# Designing a minibinder against a Bacteroidota acyltransferase

The target was a phospholipid/glycerol acyltransferase domain-containing protein from Bacteroidota.

Target sequence: MRWELIGSFPDNKKVLIIAAPHTSIQDFIMGWLGLHSFGISAKFIIKKEFFFFPVGPIIRALGAVPVKRGDRNNDMVAQMVEQYKKRDSFFLVITPEGTRKKVKRWKKGFHQIAIQAGVPIVISTVDYGKKQLGVLSTFNPTEDFDADVKNIKEYYIGVVAKYPECFTLKN

Starting minibinder sequence: RPRRRRSLLSAKRRRKYRLAFDFLDGFFEQMERAMRRLRRDGSGDGDDDDDDERVIRAVERLRMIVMAVVVAALIAYVPNL

Co-folded model of the target and the binder:
Amino acid sequence: MRWELIGSFPDNKKVLIIAAPHTSIQDFIMGWLGLHSFGISAKFIIKKEFFFFPVGPIIRALGAVPVKRGDRNNDMVAQMVEQYKKRDSFFLVITPEGTRKKVKRWKKGFHQIAIQAGVPIVISTVDYGKKQLGVLSTFNPTEDFDADVKNIKEYYIGVVAKYPECFTLKN
Amino acid sequence: RPRRRRSLLSAKRRRKYRLAFDFLDGFFEQMERAMRRLRRDGSGDGDDDDDDERVIRAVERLRMIVMAVVVAALIAYVPNL
Repeated sequence: MRWELIGSFPDNKKVLIIAAPHTSIQDFIMGWLGLHSFGISAKFIIKKEFFFFPVGPIIRALGAVPVKRGDRNNDMVAQMVEQYKKRDSFFLVITPEGTRKKVKRWKKGFHQIAIQAGVPIVISTVDYGKKQLGVLSTFNPTEDFDADVKNIKEYYIGVVAKYPECFTLKN
Repeated sequence: RPRRRRSLLSAKRRRKYRLAFDFLDGFFEQMERAMRRLRRDGSGDGDDDDDDERVIRAVERLRMIVMAVVVAALIAYVPNL
């Protein structure tokens, strides 16, 4: 069974891309290469501690954007919204799970960024069951985080993670 | 003529990316098997708890660093990028 690319990106110059399931480092590699295949120069958040030589220049070339420590949610959201405001185009990838371990609740950061930056959310995936990766849909967020997450999670029904025990759609 | 920059790929480029995905999936499978073997062979010695714990932590740290560097290098090295 061979891997296939699915879906397409919207024409928007600024979007927020969510990536799920995220249960392995392999997901990042596959996802990054998949976004490259769509012509997307994706940006992703990396803690500033990883920007030492020689790793720093390499990950910056791949699209890494450093984030400063602070109050996690507010500082990160504000920093990313500023990036959207400064640039003509910006394709930020966020994993709403926040960790490769099983979580019941998705973090709010991706939604807060999309709302405050005024950008649509691209729902992306790496599915190891069907061996498919790419875009499931484009979603316009509302002020209702819980309803939006519920609707987004429905796109992931039937998607198989690299480590299925670490991925759940249930709260 | 002005056309949308959609994700339309030539058949040749789609094939190249599919081969890369298949290669990466296989590579990580083999790496996971190799690491699982090393953990089995290294555990259960029972020499000294402090030395064993220190060695296990060092091996895990080294593995994570090596995997991160190899992963970053593979992405940066893919000539189609």

All structures and effects on binding described here were computed rather than measured, and are best read as plausible estimates.

## The first helix and the ends of the chain

Step 1 changed D to S at position 22, in the binder's first helix, and the modelled interface deteriorated. D22 had rested against target R2 and formed a hydrogen bond to the backbone of target W3. With serine, the model could no longer place the binder with confidence. Serine can form hydrogen bonds too, but it is shorter and uncharged, so it may have lacked the reach or the charge that suited aspartate to this site. The starting design remained the incumbent, the best design so far.

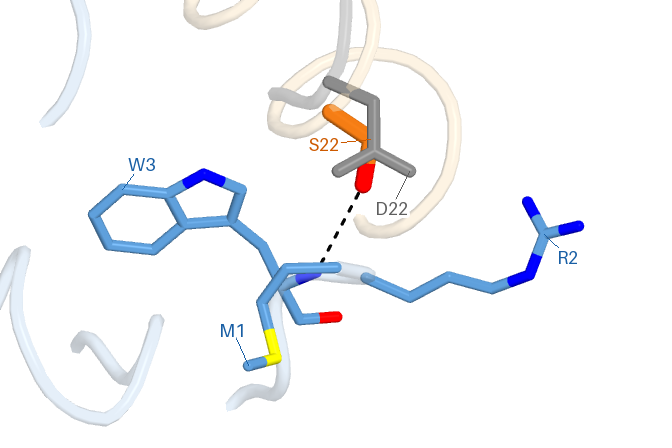
D to S at position 22 beside target M1, R2 and W3, with the old side chain in gray, the new one in orange and target residues in blue. Dashes in these pictures mark polar contacts in a single prediction; the text goes by what most predictions agree on, which may be fewer bonds.

In step 2, R to P at position 6 left the score essentially level. Binder R6, in the N-terminal loop, had only grazed target D11. Proline made no lasting contact, and the binder shifted on the target. Trading a flexible, charged residue for a rigid one probably mattered little because the arginine had contributed little. The incumbent was kept.

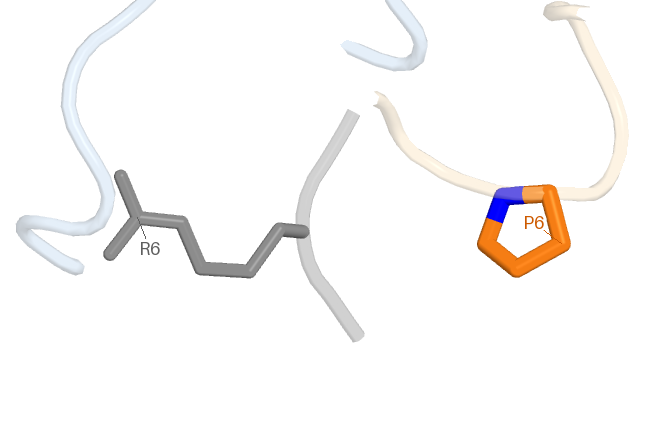
R to P at position 6, with the old binder laid onto the new pose and no target residue near enough to draw.

Step 3, D to F at position 22, was inferior by the score. Once again, no reliable placement emerged without the aspartate's contacts to target R2 and W3. A phenyl ring offers ample surface for packing, but it cannot accept a conventional hydrogen bond from a backbone NH. Bulk was apparently no substitute for a compact polar group, and the mutation was discarded.

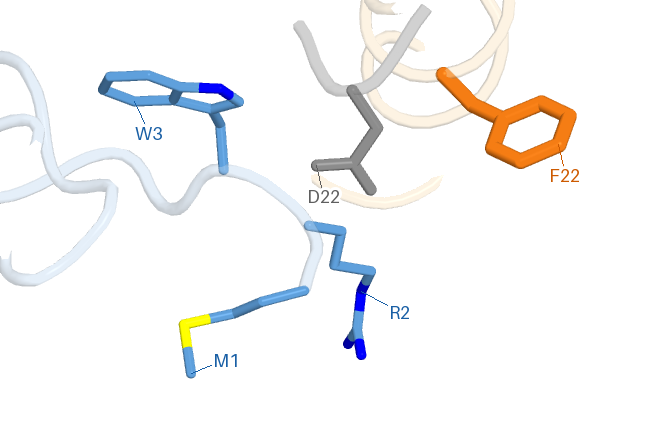
D to F at position 22, shown with target M1, R2 and W3.

Step 4 introduced E to D at position 29, with no appreciable change in the score. Both acids formed a salt bridge from the first helix to target K162, although nearby binder E32 lost its hydrogen bond to target Y163. The long, flexible lysine could presumably reach a carboxylate on either length of side chain. With no gain, the incumbent retained E29.

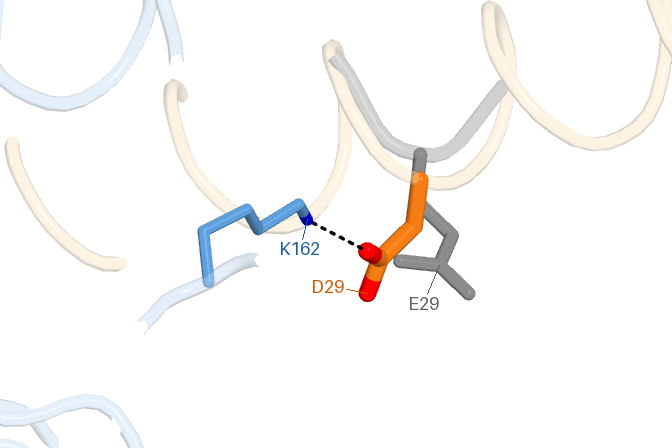
E to D at position 29, shown with target K162.

With D to P at position 22 in step 5, the modelled interface deteriorated. The binder's position became uncertain, and the mutation was dropped. Proline lacks a backbone NH and tends to disrupt a helix, which may have added to the cost. However, serine, phenylalanine and proline had all removed the same carboxylate beside target R2 and W3, making its loss the simplest shared explanation.

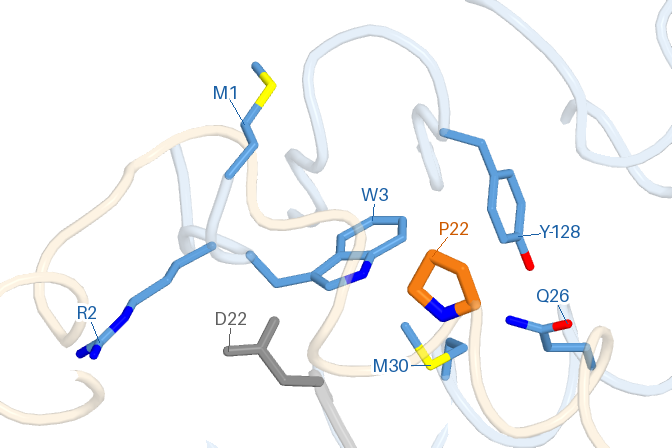
D to P at position 22, with the variant laid onto the earlier design's pose near target M1, R2, W3, Q26, M30 and Y128.

Step 6 made the mutation L to Q at position 81, the binder's C-terminal residue, and proved inferior by the score. L81 had only brushed target L33 and H36, yet the glutamine variant had no dependable binding arrangement. Glutamine is more polar than leucine, but such faint contacts did not explain the result. Leucine stayed.

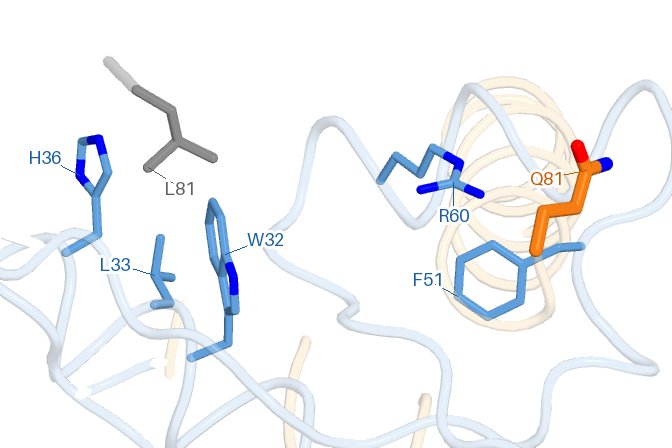
L to Q at position 81, with the variant laid onto the earlier design's pose near target W32, L33, H36, F51 and R60.

In step 7, L to F at position 81 also scored as inferior. Phenylalanine preserved the nonpolar character next to target L33 and H36, but the model again failed to settle on a placement. Polarity alone therefore could not account for both results. Leucine's shape may have mattered, or the starting pose may simply have been easy to unsettle. The incumbent was unchanged.

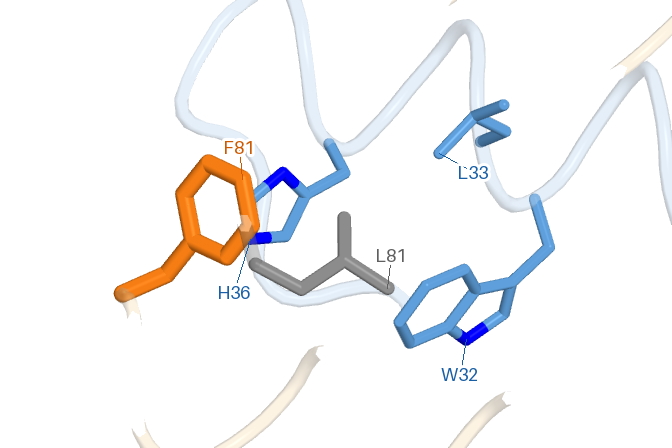
L to F at position 81, with the variant laid onto the earlier design's pose near target W32, L33 and H36.

## The target's helical face and the strand at E4

Step 8 changed V to M at position 71, in the binder's second helix, and the modelled interface improved. Valine had packed against target I25, whereas methionine lay against target F28 and L62. The binder shifted, bringing its V70 onto target I29, while its E32 lost the hydrogen bond to target Y163.

Methionine is longer and more flexible than valine, and it probably fitted this hydrophobic surface by reaching side chains that valine could not. Because the pose moved, the benefit may have extended beyond the mutated residue. This variant became the incumbent.

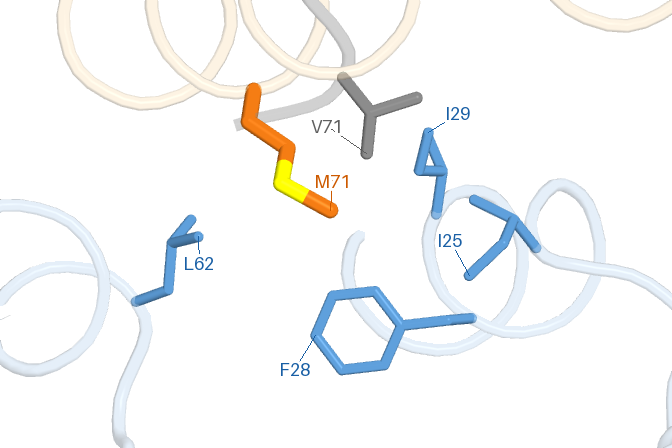
V to M at position 71, shown with target I25, F28, I29 and L62.

Step 9, R to E at position 18, was superior by the score. In the incumbent, this first-helix arginine had packed against target W3 and E4 and formed a salt bridge with E4. Glutamate kept the packing and, in place of the salt bridge, made a hydrogen bond to the backbone of target L5. Elsewhere, binder M64 came into contact with target I25, and binder D25 lost its salt bridge to target K131.

Charge alone would have argued against placing an acid near target E4. An exposed salt bridge is often worth little, however, and a hydrogen bond to a strand's backbone may have fixed the helix more precisely. E18 was carried forward with M71.

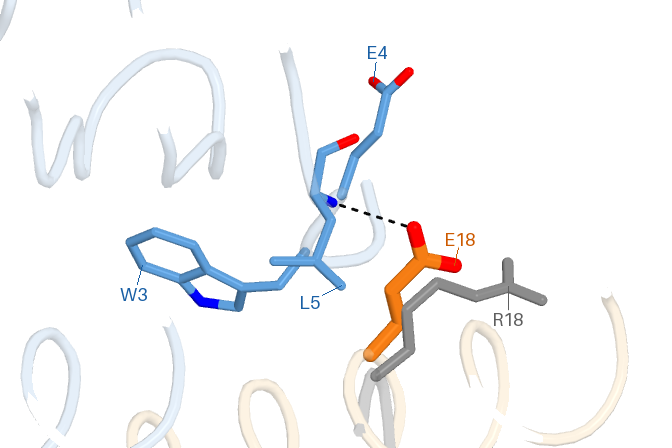
R to E at position 18, shown with target W3, E4 and L5.

## Position 21 and the N-terminal loop

In step 10, F to R at position 21 made the modelled interface deteriorate sharply. F21 had projected from the first helix into a largely hydrophobic pocket lined by target W3, L5, M30, L33, G34 and L133. The arginine variant could not be positioned with any certainty. Burying a charged group there would mean stripping away its water with little compensation, besides giving up the ring's fit. The incumbent kept F21.

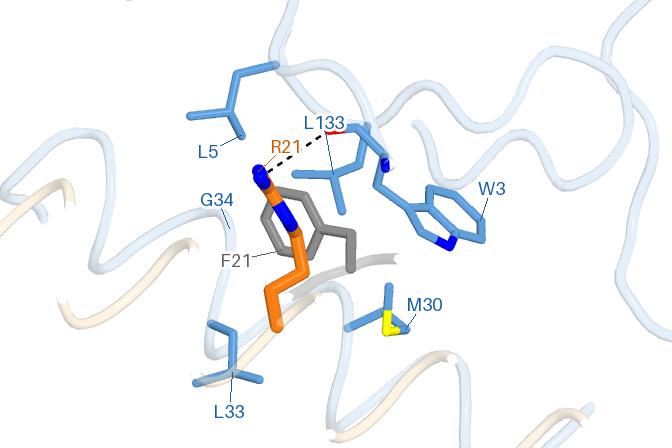
F to R at position 21, shown with target W3, L5, M30, L33, G34 and L133.

Step 11 applied R to P at position 6 to the current incumbent, and the score hardly moved. In this background, the binder's loop arginine had lain against target I40 and F91. Proline only skimmed target F38 and G39, and binder R15 came close to the similarly charged target R2. The loop's partners varied between models with little consequence, suggesting that it was no anchor. The mutation was not adopted.

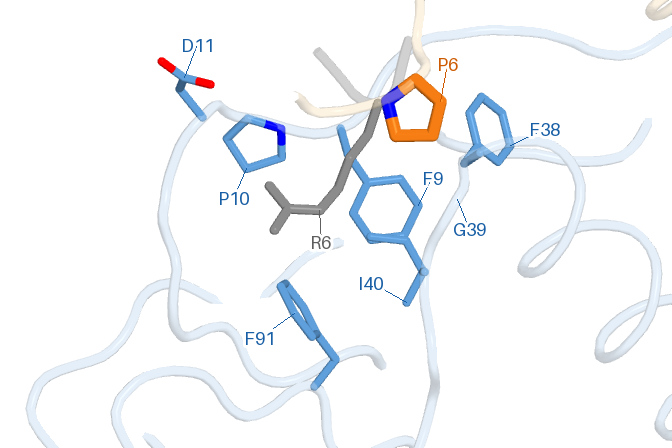
R to P at position 6, shown with target F9, P10, D11, F38, G39, I40 and F91.

Step 12, F to Q at position 21, was far inferior by the score. Removing the ring from the pocket around target W3, M30 and L33 again left the binder without a trustworthy placement. Since glutamine is neutral, charge could not be the whole explanation at this position. Both replacements exchanged a flat hydrophobic surface for a flexible chain with a polar tip, which the pocket apparently did not suit. F21 was retained.

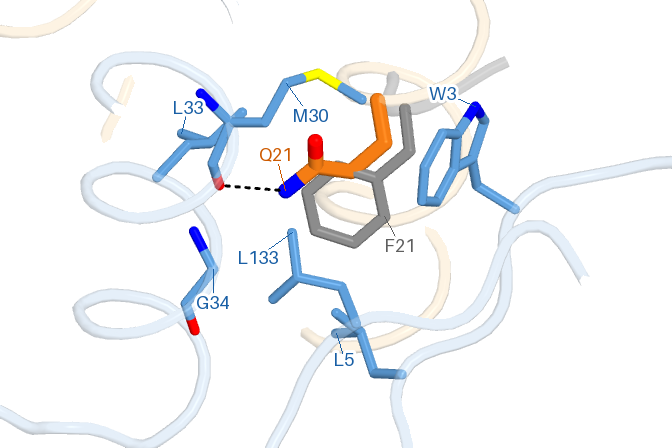
F to Q at position 21, shown with target W3, L5, M30, L33, G34 and L133.

## The second helix and the rim near Y163

With A to L at position 68 in step 13, the modelled interface improved. The alanine, in the binder's second helix, had made no consistent contact, while leucine reached target V55 and I58. Other contacts formed as well: binder L24 with target I29, binder L74 with target L33, and binder I75 with target I58. Binder M71 lost its contact with target W32.

Leucine favors helices much as alanine does but carries more nonpolar surface. It probably filled an unused space and helped the neighboring side chains settle. The variant became the incumbent, carrying E18, L68 and M71.

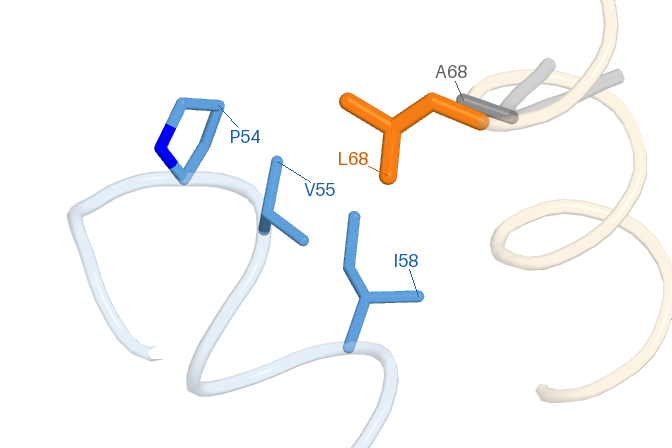
A to L at position 68, shown with target P54, V55 and I58.

Step 14 changed E to S at position 32, in the first helix, and the result was markedly inferior by the score. Glutamate had made only glancing contact with target Y163, whereas serine formed a hydrogen bond to it. Binder L74 also gained a contact with target I29. However, binder D25, M64 and L68 lost their packing against target M30, I25 and I58, respectively.

Serine supports a helix less well than glutamate, and a small change in the helix might have loosened distant packing. The local contacts did not explain so large a decline. The mutation was rejected despite its new hydrogen bond.

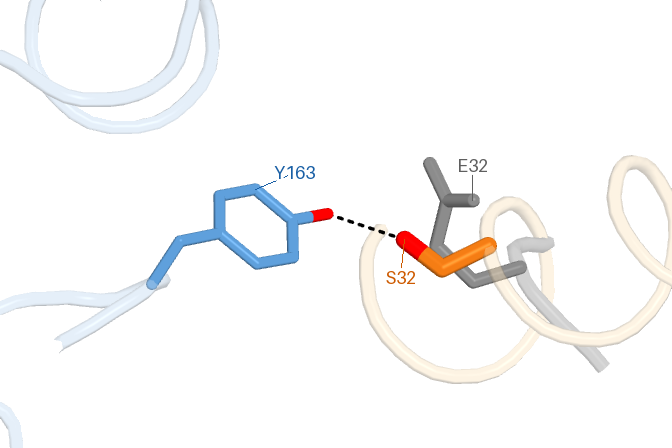
E to S at position 32, shown with target Y163.

In step 15, R to E at position 63 caused the modelled interface to deteriorate. Neither residue at this second-helix position touched the target consistently. Binder E32 gained a salt bridge to target K162 and a hydrogen bond to target Y163, but the packing contacts lost in step 14 disappeared here too.

The charge reversal presumably acted indirectly, perhaps by altering interactions within the binder. Once more, polar contacts at the rim did not appear to compensate for lost packing. The incumbent kept R63.

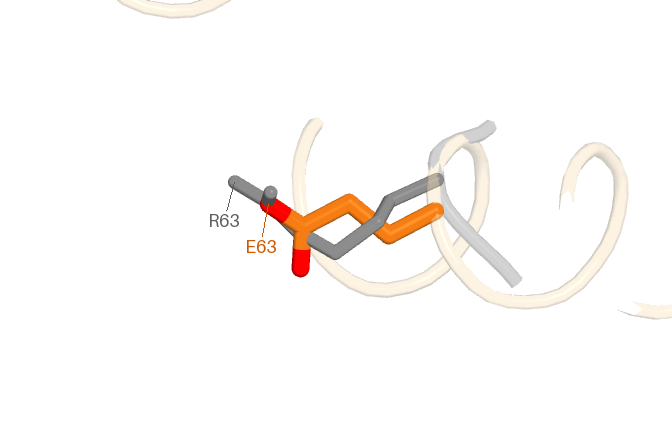
R to E at position 63, with no target residue near enough to draw.

## The complete interface

The best design was the one from step 13, combining R to E at position 18, A to L at position 68 and V to M at position 71. It was far superior to the start by the score, and its interface was predicted with confidence.

Final sequence: RPRRRRSLLSAKRRRKYELAFDFLDGFFEQMERAMRRLRRDGSGDGDDDDDDERVIRAVERLRMIVMLVVMAALIAYVPNL

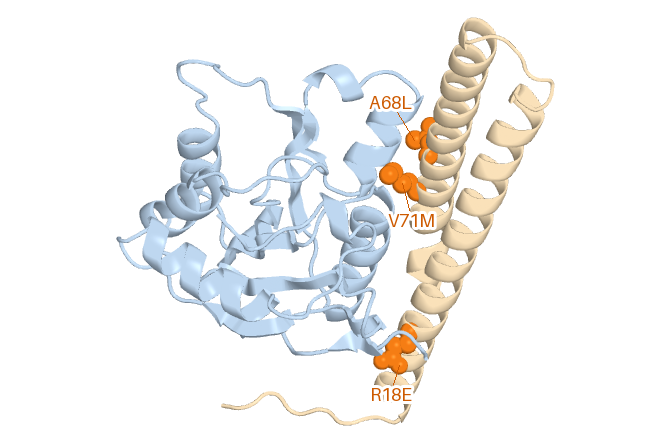
The whole final complex, with the target in pale blue, the binder in pale orange and the side chains that differ from the start as orange spheres.

On the first helix, the predictions favored a hydrophobic anchor flanked by polar contacts to the target's N-terminal strand. Binder F21 filled the pocket around target W3, L5, M30 and L33, while binder E18 and D22 hydrogen-bonded to the backbone of target L5 and W3. Binder R14, Y17, L24, D25 and F28 completed this face, although their roles were not tested by mutation.

On the second helix, the predictions favored nonpolar side chains long enough to reach the target's helical surface: L68 against target V55 and I58, and M71 against target F28, I29 and L62. The binder's untested M64, M67, V70, L74, I75 and V78 extended this packing.

The modelled results argued against polar residues at binder position 21, removal of the aspartate at 22, and exchanging packing for polar contacts near target K162 and Y163. They also favored keeping binder E32, R63 and L81, for reasons that their sparse contacts left unclear. Binder position 6 tolerated proline and position 29 either acid, with no predicted benefit from either change.